Client: Which surface of archaemetzincin does this nanobody cover?

The target is: MIVSVVPVGKVEESILKCVGEALSSAFPRTSYTILGEEVPIPRRAYNPFRRQYRAGLILTRILEVAEALGVDRALGVLDVDIYAPRMNFIFGEAQCPGRAALISLYRLRPEFYGFPRDMRLLKERAVKEAIHEIGHTLGLGHCSNPKCVMAFSLHIGMTDRKHPKFCEACRLEVEKRIREVP

The starting nanobody is: QVQLQESGGGLVQAGGSLRLSCAASGRTSSTNRMGWFRQAPGKEREFVATILWSSDFAYYTDSVKGRFTISRDNAKNTVYLQMNSLKPDDTAVYYCAARESNRGLATDPEKYDYWGQGTQVTVSS

Consultant: Mainly a helix running through target R61 to L69, along with nearby I2, L35, E37, G70, R99 and P182. Numbering is sequential along each chain, with no antibody scheme. The structures and binding changes are all computed, not measured. Each mutant is compared with the template, the best design so far, and every substitution is in the nanobody.

Client: In CDR2, D56 grazes target R61, while F57 packs against R61, V65 and A68. Would D56T with F57L disrupt binding?

Consultant: Yes, predicted binding is severely disrupted. T56 has no lasting contact, L57 only brushes target E37, E38, V39 and V65, and binder S55 loses its hold on target E64. Leucine may be too small to replace the ring, though neither substitution is isolated.

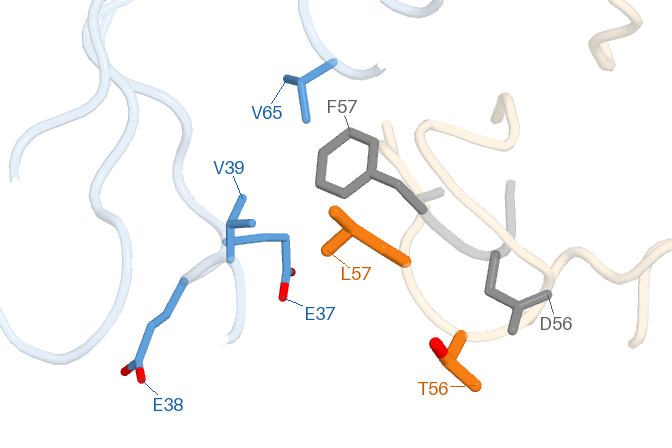
D56T and F57L near target E37, E38, V39 and V65, with the old binder overlaid on the new pose, old side chains gray, new ones orange and target residues blue. In every panel, a dashed line is a polar contact in that particular model; a bond that most other predictions lack is treated as absent in the text.

Client: Also in CDR2, L52 rests on target E67 and A68, and Y59 on L35 and L69. After L52D, D56G and Y59R, how well does it bind?

Consultant: Probably far less well. No reliable bound arrangement emerges. Putting charges into two greasy contacts is a plausible cause, especially aspartate beside target E67.

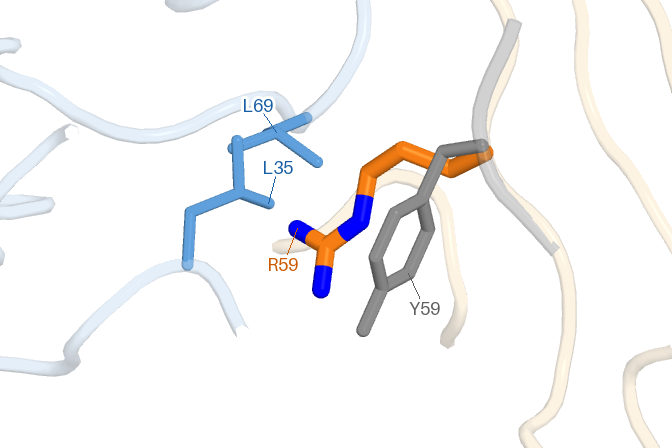
Y59R beside target L35 and L69, overlaid on the template's pose.

Client: In CDR3, N102 touches target E67 and makes a backbone hydrogen bond to target R99, while L105 touches I2. Would L52I, N102T and L105V together hurt the grip?

Consultant: Yes, they are expected to weaken it greatly. The mutant finds no convincing placement. All three add branching next to the backbone, but their effects can't be separated here.

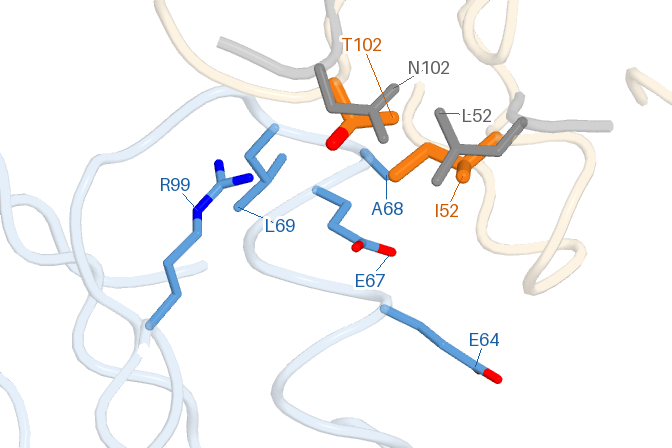
L52I and N102T overlaid on the template's pose, near target E64, E67, A68, L69 and R99.

Client: Is L52I alone, at the contact with target E67 and A68, an upgrade?

Consultant: No, a large predicted downgrade, with no dependable pose. Isoleucine is as greasy as leucine, so shape probably matters against this helix. This substitution could account for the previous result by itself.

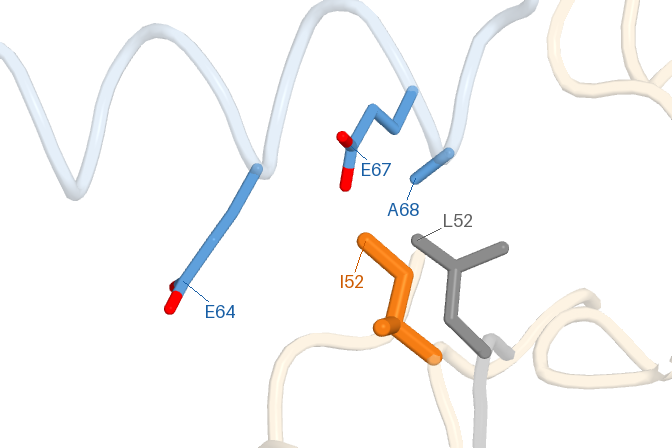
L52I beside target E64, E67 and A68.

Client: T31 in CDR1 has no steady contact with the target. Is binding preserved, improved or reduced following T31I?

Consultant: Sharply reduced in the prediction, and the binder's position becomes uncertain. The contacts don't explain why.

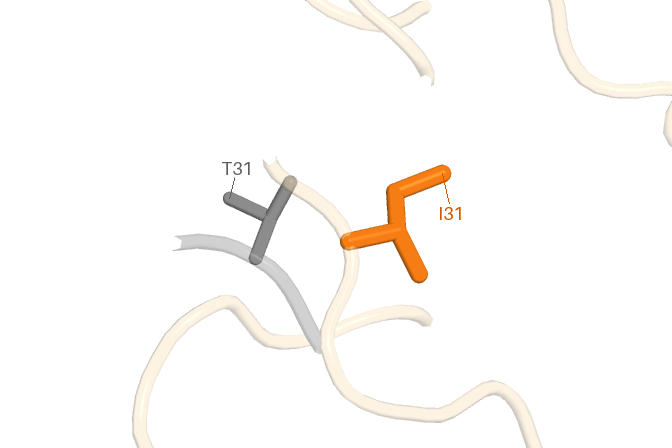
T31I, with no target residue near enough to draw.

Client: S55 in CDR2 hydrogen-bonds to target E64, F57 lies on the helix, and L105 meets target I2. Would S55N, F57W and L105M disrupt binding?

Consultant: Yes, modelled binding suffers badly, leaving no credible complex. The larger side chains at 55 and 57 may crowd the helix, but no single substitution can be blamed.

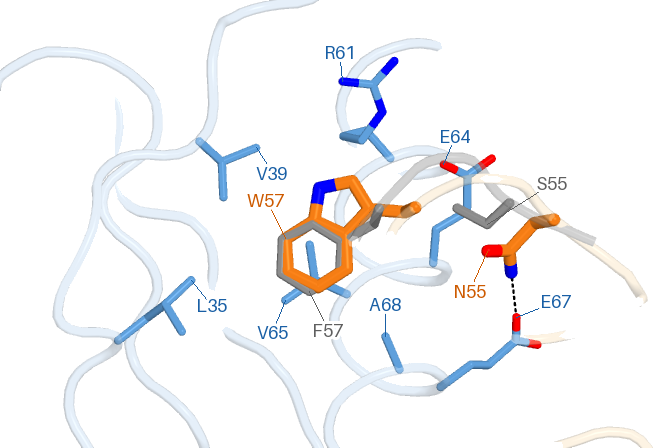
S55N and F57W near target L35, V39, R61, E64, V65, E67 and A68.

Client: G104 in CDR3 shares a backbone hydrogen bond with target G70. After G104K, how well does it bind?

Consultant: Probably much worse, as it no longer settles into a clear pose. Such a close backbone approach may need glycine's small size or its freedom to bend.

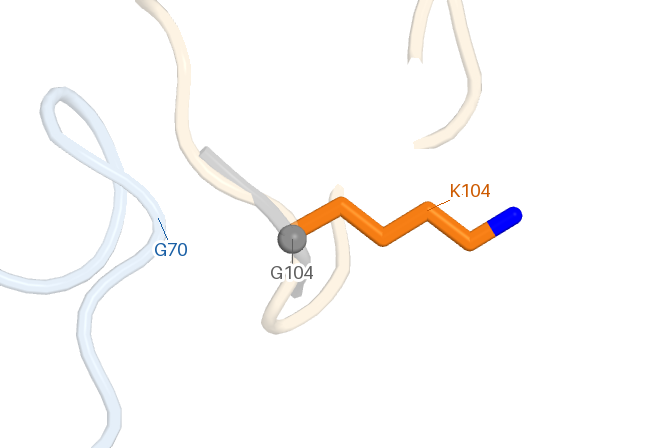
G104K next to target G70.

Client: M34 in CDR1 makes no steady contact, and N102 touches target E67 and R99. Would M34V with N102T hurt the grip?

Consultant: No, it is predicted to improve, and this mutant becomes the template. T102 keeps the old contacts and adds another hydrogen bond to target R99, while V34 stays off the target. The extra bond is a likely reason, although V34 could help indirectly.

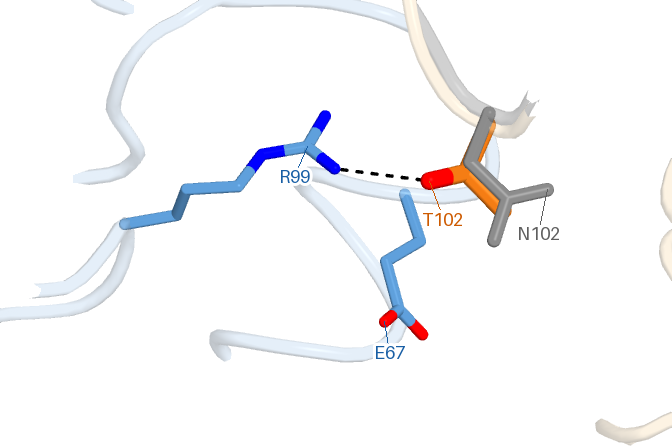
N102T with target E67 and R99.

Client: Is T102Y, replacing that threonine against target E67 and R99, an upgrade?

Consultant: No, a steep computed downgrade. Y102 holds no steady contact. Binder S55 gains a hydrogen bond to target R61, but binder D56 loses its salt bridge to R61, and framework K65 leaves target E37. The ring probably fits poorly and shifts the whole binder.

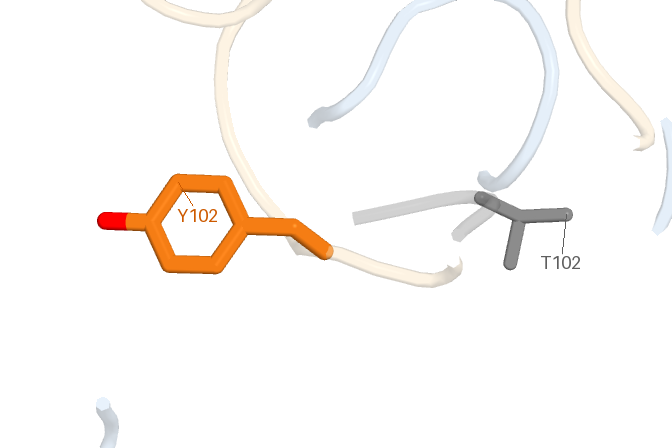
T102Y with the old binder overlaid on the new pose and no target residue close enough to show.

Client: F57 covers target R61, V65 and A68, and Y59 covers L35 and L69. Is binding preserved, improved or reduced following F57I and Y59L?

Consultant: Greatly reduced, the model predicts. I57 reaches only V65, L59 only L69, and binder S55 lets go of target E64. The broad rings seem to span a hydrophobic patch that smaller side chains cannot.

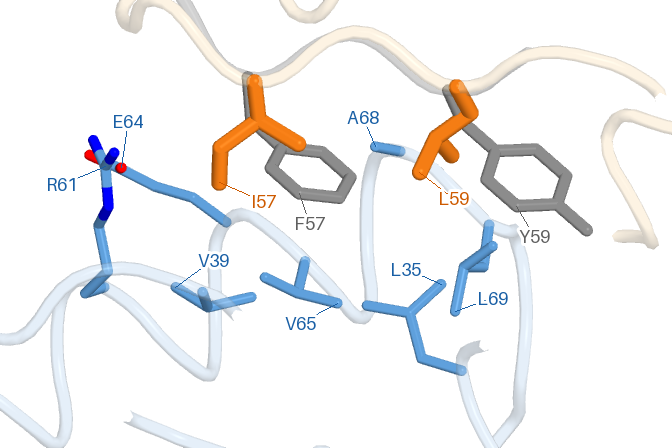
F57I and Y59L among target L35, V39, R61, E64, V65, A68 and L69.

Client: A106 in CDR3 packs on target L69 and bonds to it backbone to backbone. T102 meets target E67 and R99, and L105 meets I2. Would T102D, L105D and A106I disrupt binding?

Consultant: Yes, heavily in the prediction, with no trustworthy pose. Aspartate could repel target E67 and suit the greasy I2 poorly, while isoleucine might crowd L69. Any of these could contribute.

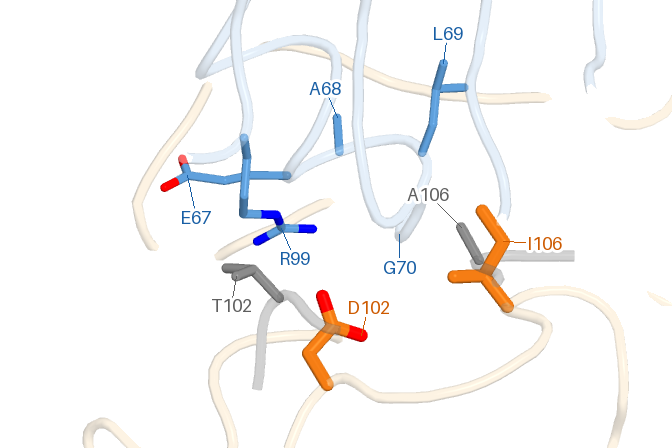
T102D and A106I near target E67, A68, L69, G70 and R99.

Client: R103 in CDR3 packs on target R99 and P182, close to the positive charges of target R73 and R99. After R103W, how well does it bind?

Consultant: Probably better than before, so this is the new template. W103 keeps the packing and extends it to target D72. The gain plausibly comes from removing charge repulsion while offering a broad, flat surface.

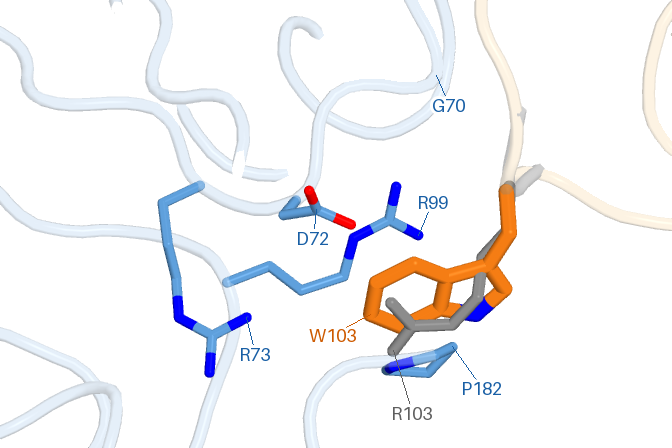
R103W among target G70, D72, R73, R99 and P182.

Client: On this template, would T31I, still at a position without steady contact, hurt the grip?

Consultant: Yes, predicted binding again falls a long way, and the pose is unresolved. An effect on the shape of CDR1 is possible, but the contacts offer no explanation.

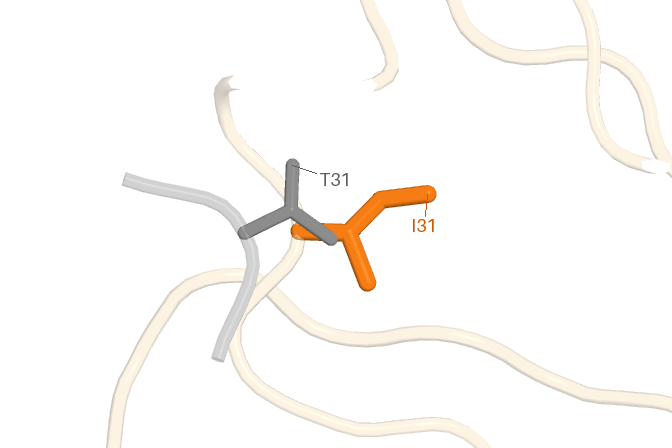
T31I, without any target residue in drawing range.

Client: In CDR1, N32 has no steady contact, and R33 hydrogen-bonds to the backbone of target E67 and A68. W103 lies on target D72, R99 and P182. Is N32K with R33A and W103R an upgrade?

Consultant: Yes, a predicted upgrade, and it becomes the template. Neither K32 nor A33 holds the target, and R103 returns to its old packing and like-charge neighbours. CDR2 gains contacts, however: L52 with target E64, F57 with L35, and S55 a hydrogen bond to R61. Since tryptophan beat arginine on its own, the CDR1 substitutions may be responsible, perhaps by letting CDR2 sit closer.

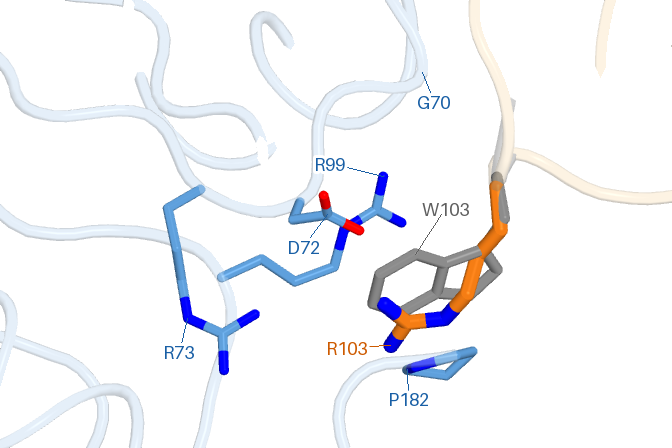
W103R among target G70, D72, R73, R99 and P182.

Client: S55 now hydrogen-bonds to target R61 and E64, and the binder's own R99, in CDR3, to the backbone of target E67 and A68. Is binding preserved, improved or reduced following S55A and R99F?

Consultant: It is expected to be drastically reduced, with no well-defined complex. Neither new side chain can make those hydrogen bonds, and either loss might matter.

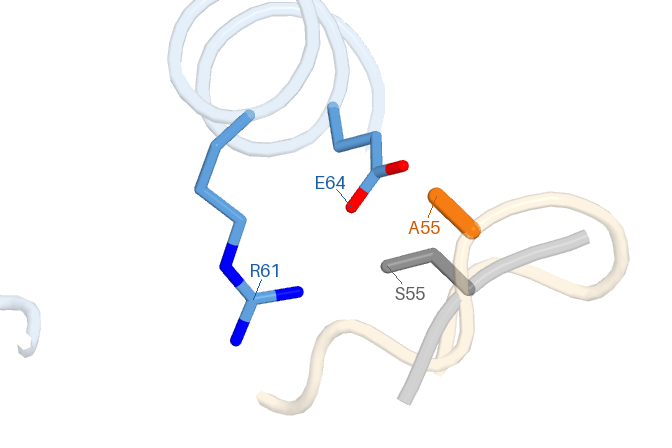
S55A overlaid on the template's pose, beside target R61 and E64.

Client: Binder R99 holds that helix backbone, and T102 bonds to target R99. Would R99Q with T102P disrupt binding?

Consultant: Yes, the predicted loss is large and the placement unreliable. Glutamine is shorter than arginine and uncharged, while proline lacks both a hydroxyl and a backbone NH, so both contacts probably suffer.

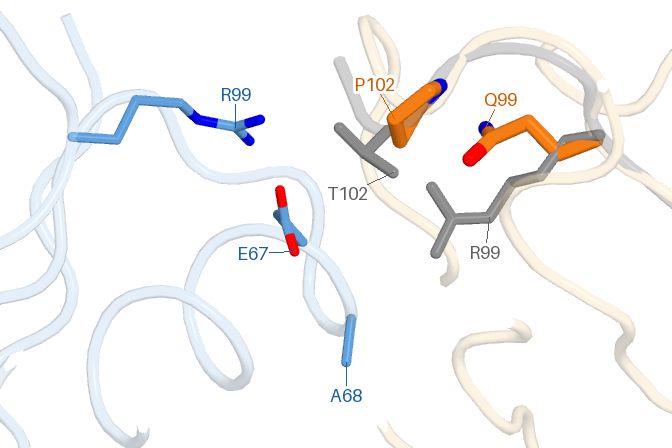
R99Q and T102P overlaid on the template's pose, near target E67, A68 and R99.

Client: S55 bonds to target R61 and E64, R103 rests on target R99 and P182, and A106 on L69. After S55V, R103Y and A106S, how well does it bind?

Consultant: Probably far less well, with no pose to rely on. Position 103 has accepted a ring before, so I suspect the lost hydroxyl at 55 or the added polarity at 106.

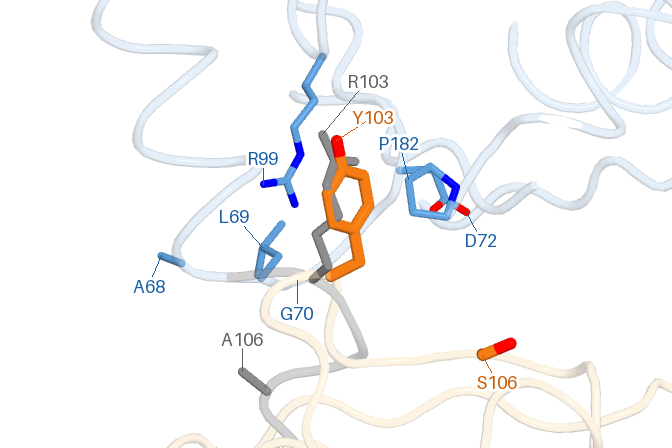
R103Y and A106S near target A68, L69, G70, D72, R99 and P182.

Client: Would R99N alone, at the binder's link to the backbone of target E67 and A68, hurt the grip?

Consultant: Yes, modelled binding weakens severely and no firm pose remains. Arginine's reach and positive charge probably suit the exposed carbonyls at the end of this helix, which also fits the results with glutamine and phenylalanine.

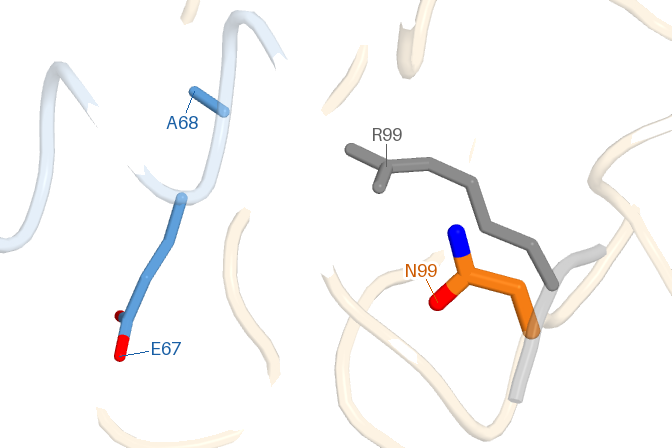
R99N near target E67 and A68.

Client: Which design comes out best overall?

Consultant: The one carrying N32K, R33A, M34V and N102T, with arginine restored at 103. It has a confidently modelled interface and is predicted to bind far better than the start.

Its sequence is: QVQLQESGGGLVQAGGSLRLSCAASGRTSSTKAVGWFRQAPGKEREFVATILWSSDFAYYTDSVKGRFTISRDNAKNTVYLQMNSLKPDDTAVYYCAARESTRGLATDPEKYDYWGQGTQVTVSS

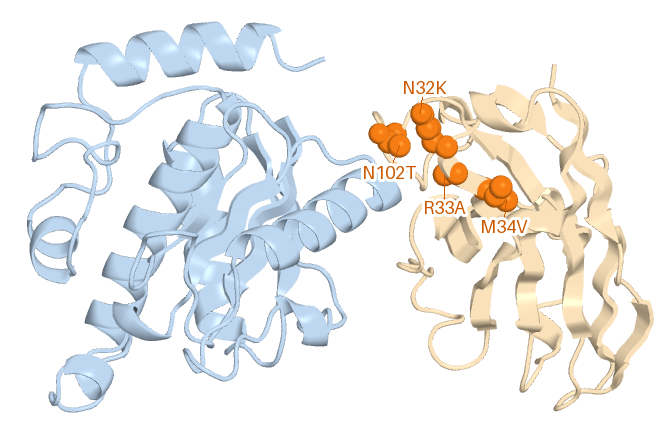
The whole final complex, with the target pale blue, the binder pale orange and side chains that differ from the start as orange spheres.

Client: What does this target want from a binder?

Consultant: The predictions favor a close fit around its helix. In CDR2, that means leucine at 52, a small hydroxyl at 55 between target R61 and E64, aspartate at 56 pairing with R61, and aromatic rings at 57 and 59 over target L35, V65, A68 and L69. Apart from leucine, that evidence comes from combined substitutions.

In CDR3, they favor arginine at 99 for the helix backbone, threonine at 102 against target R99, and glycine at 104 against G70. Leucine at 105 and alanine at 106 meet target I2 and L69. Position 103 accepts arginine, though tryptophan does better in the direct comparison.

They argue against isoleucine at 31 or 52, bulk at 102 or 104, shortening binder R99, and shrinking the CDR2 rings.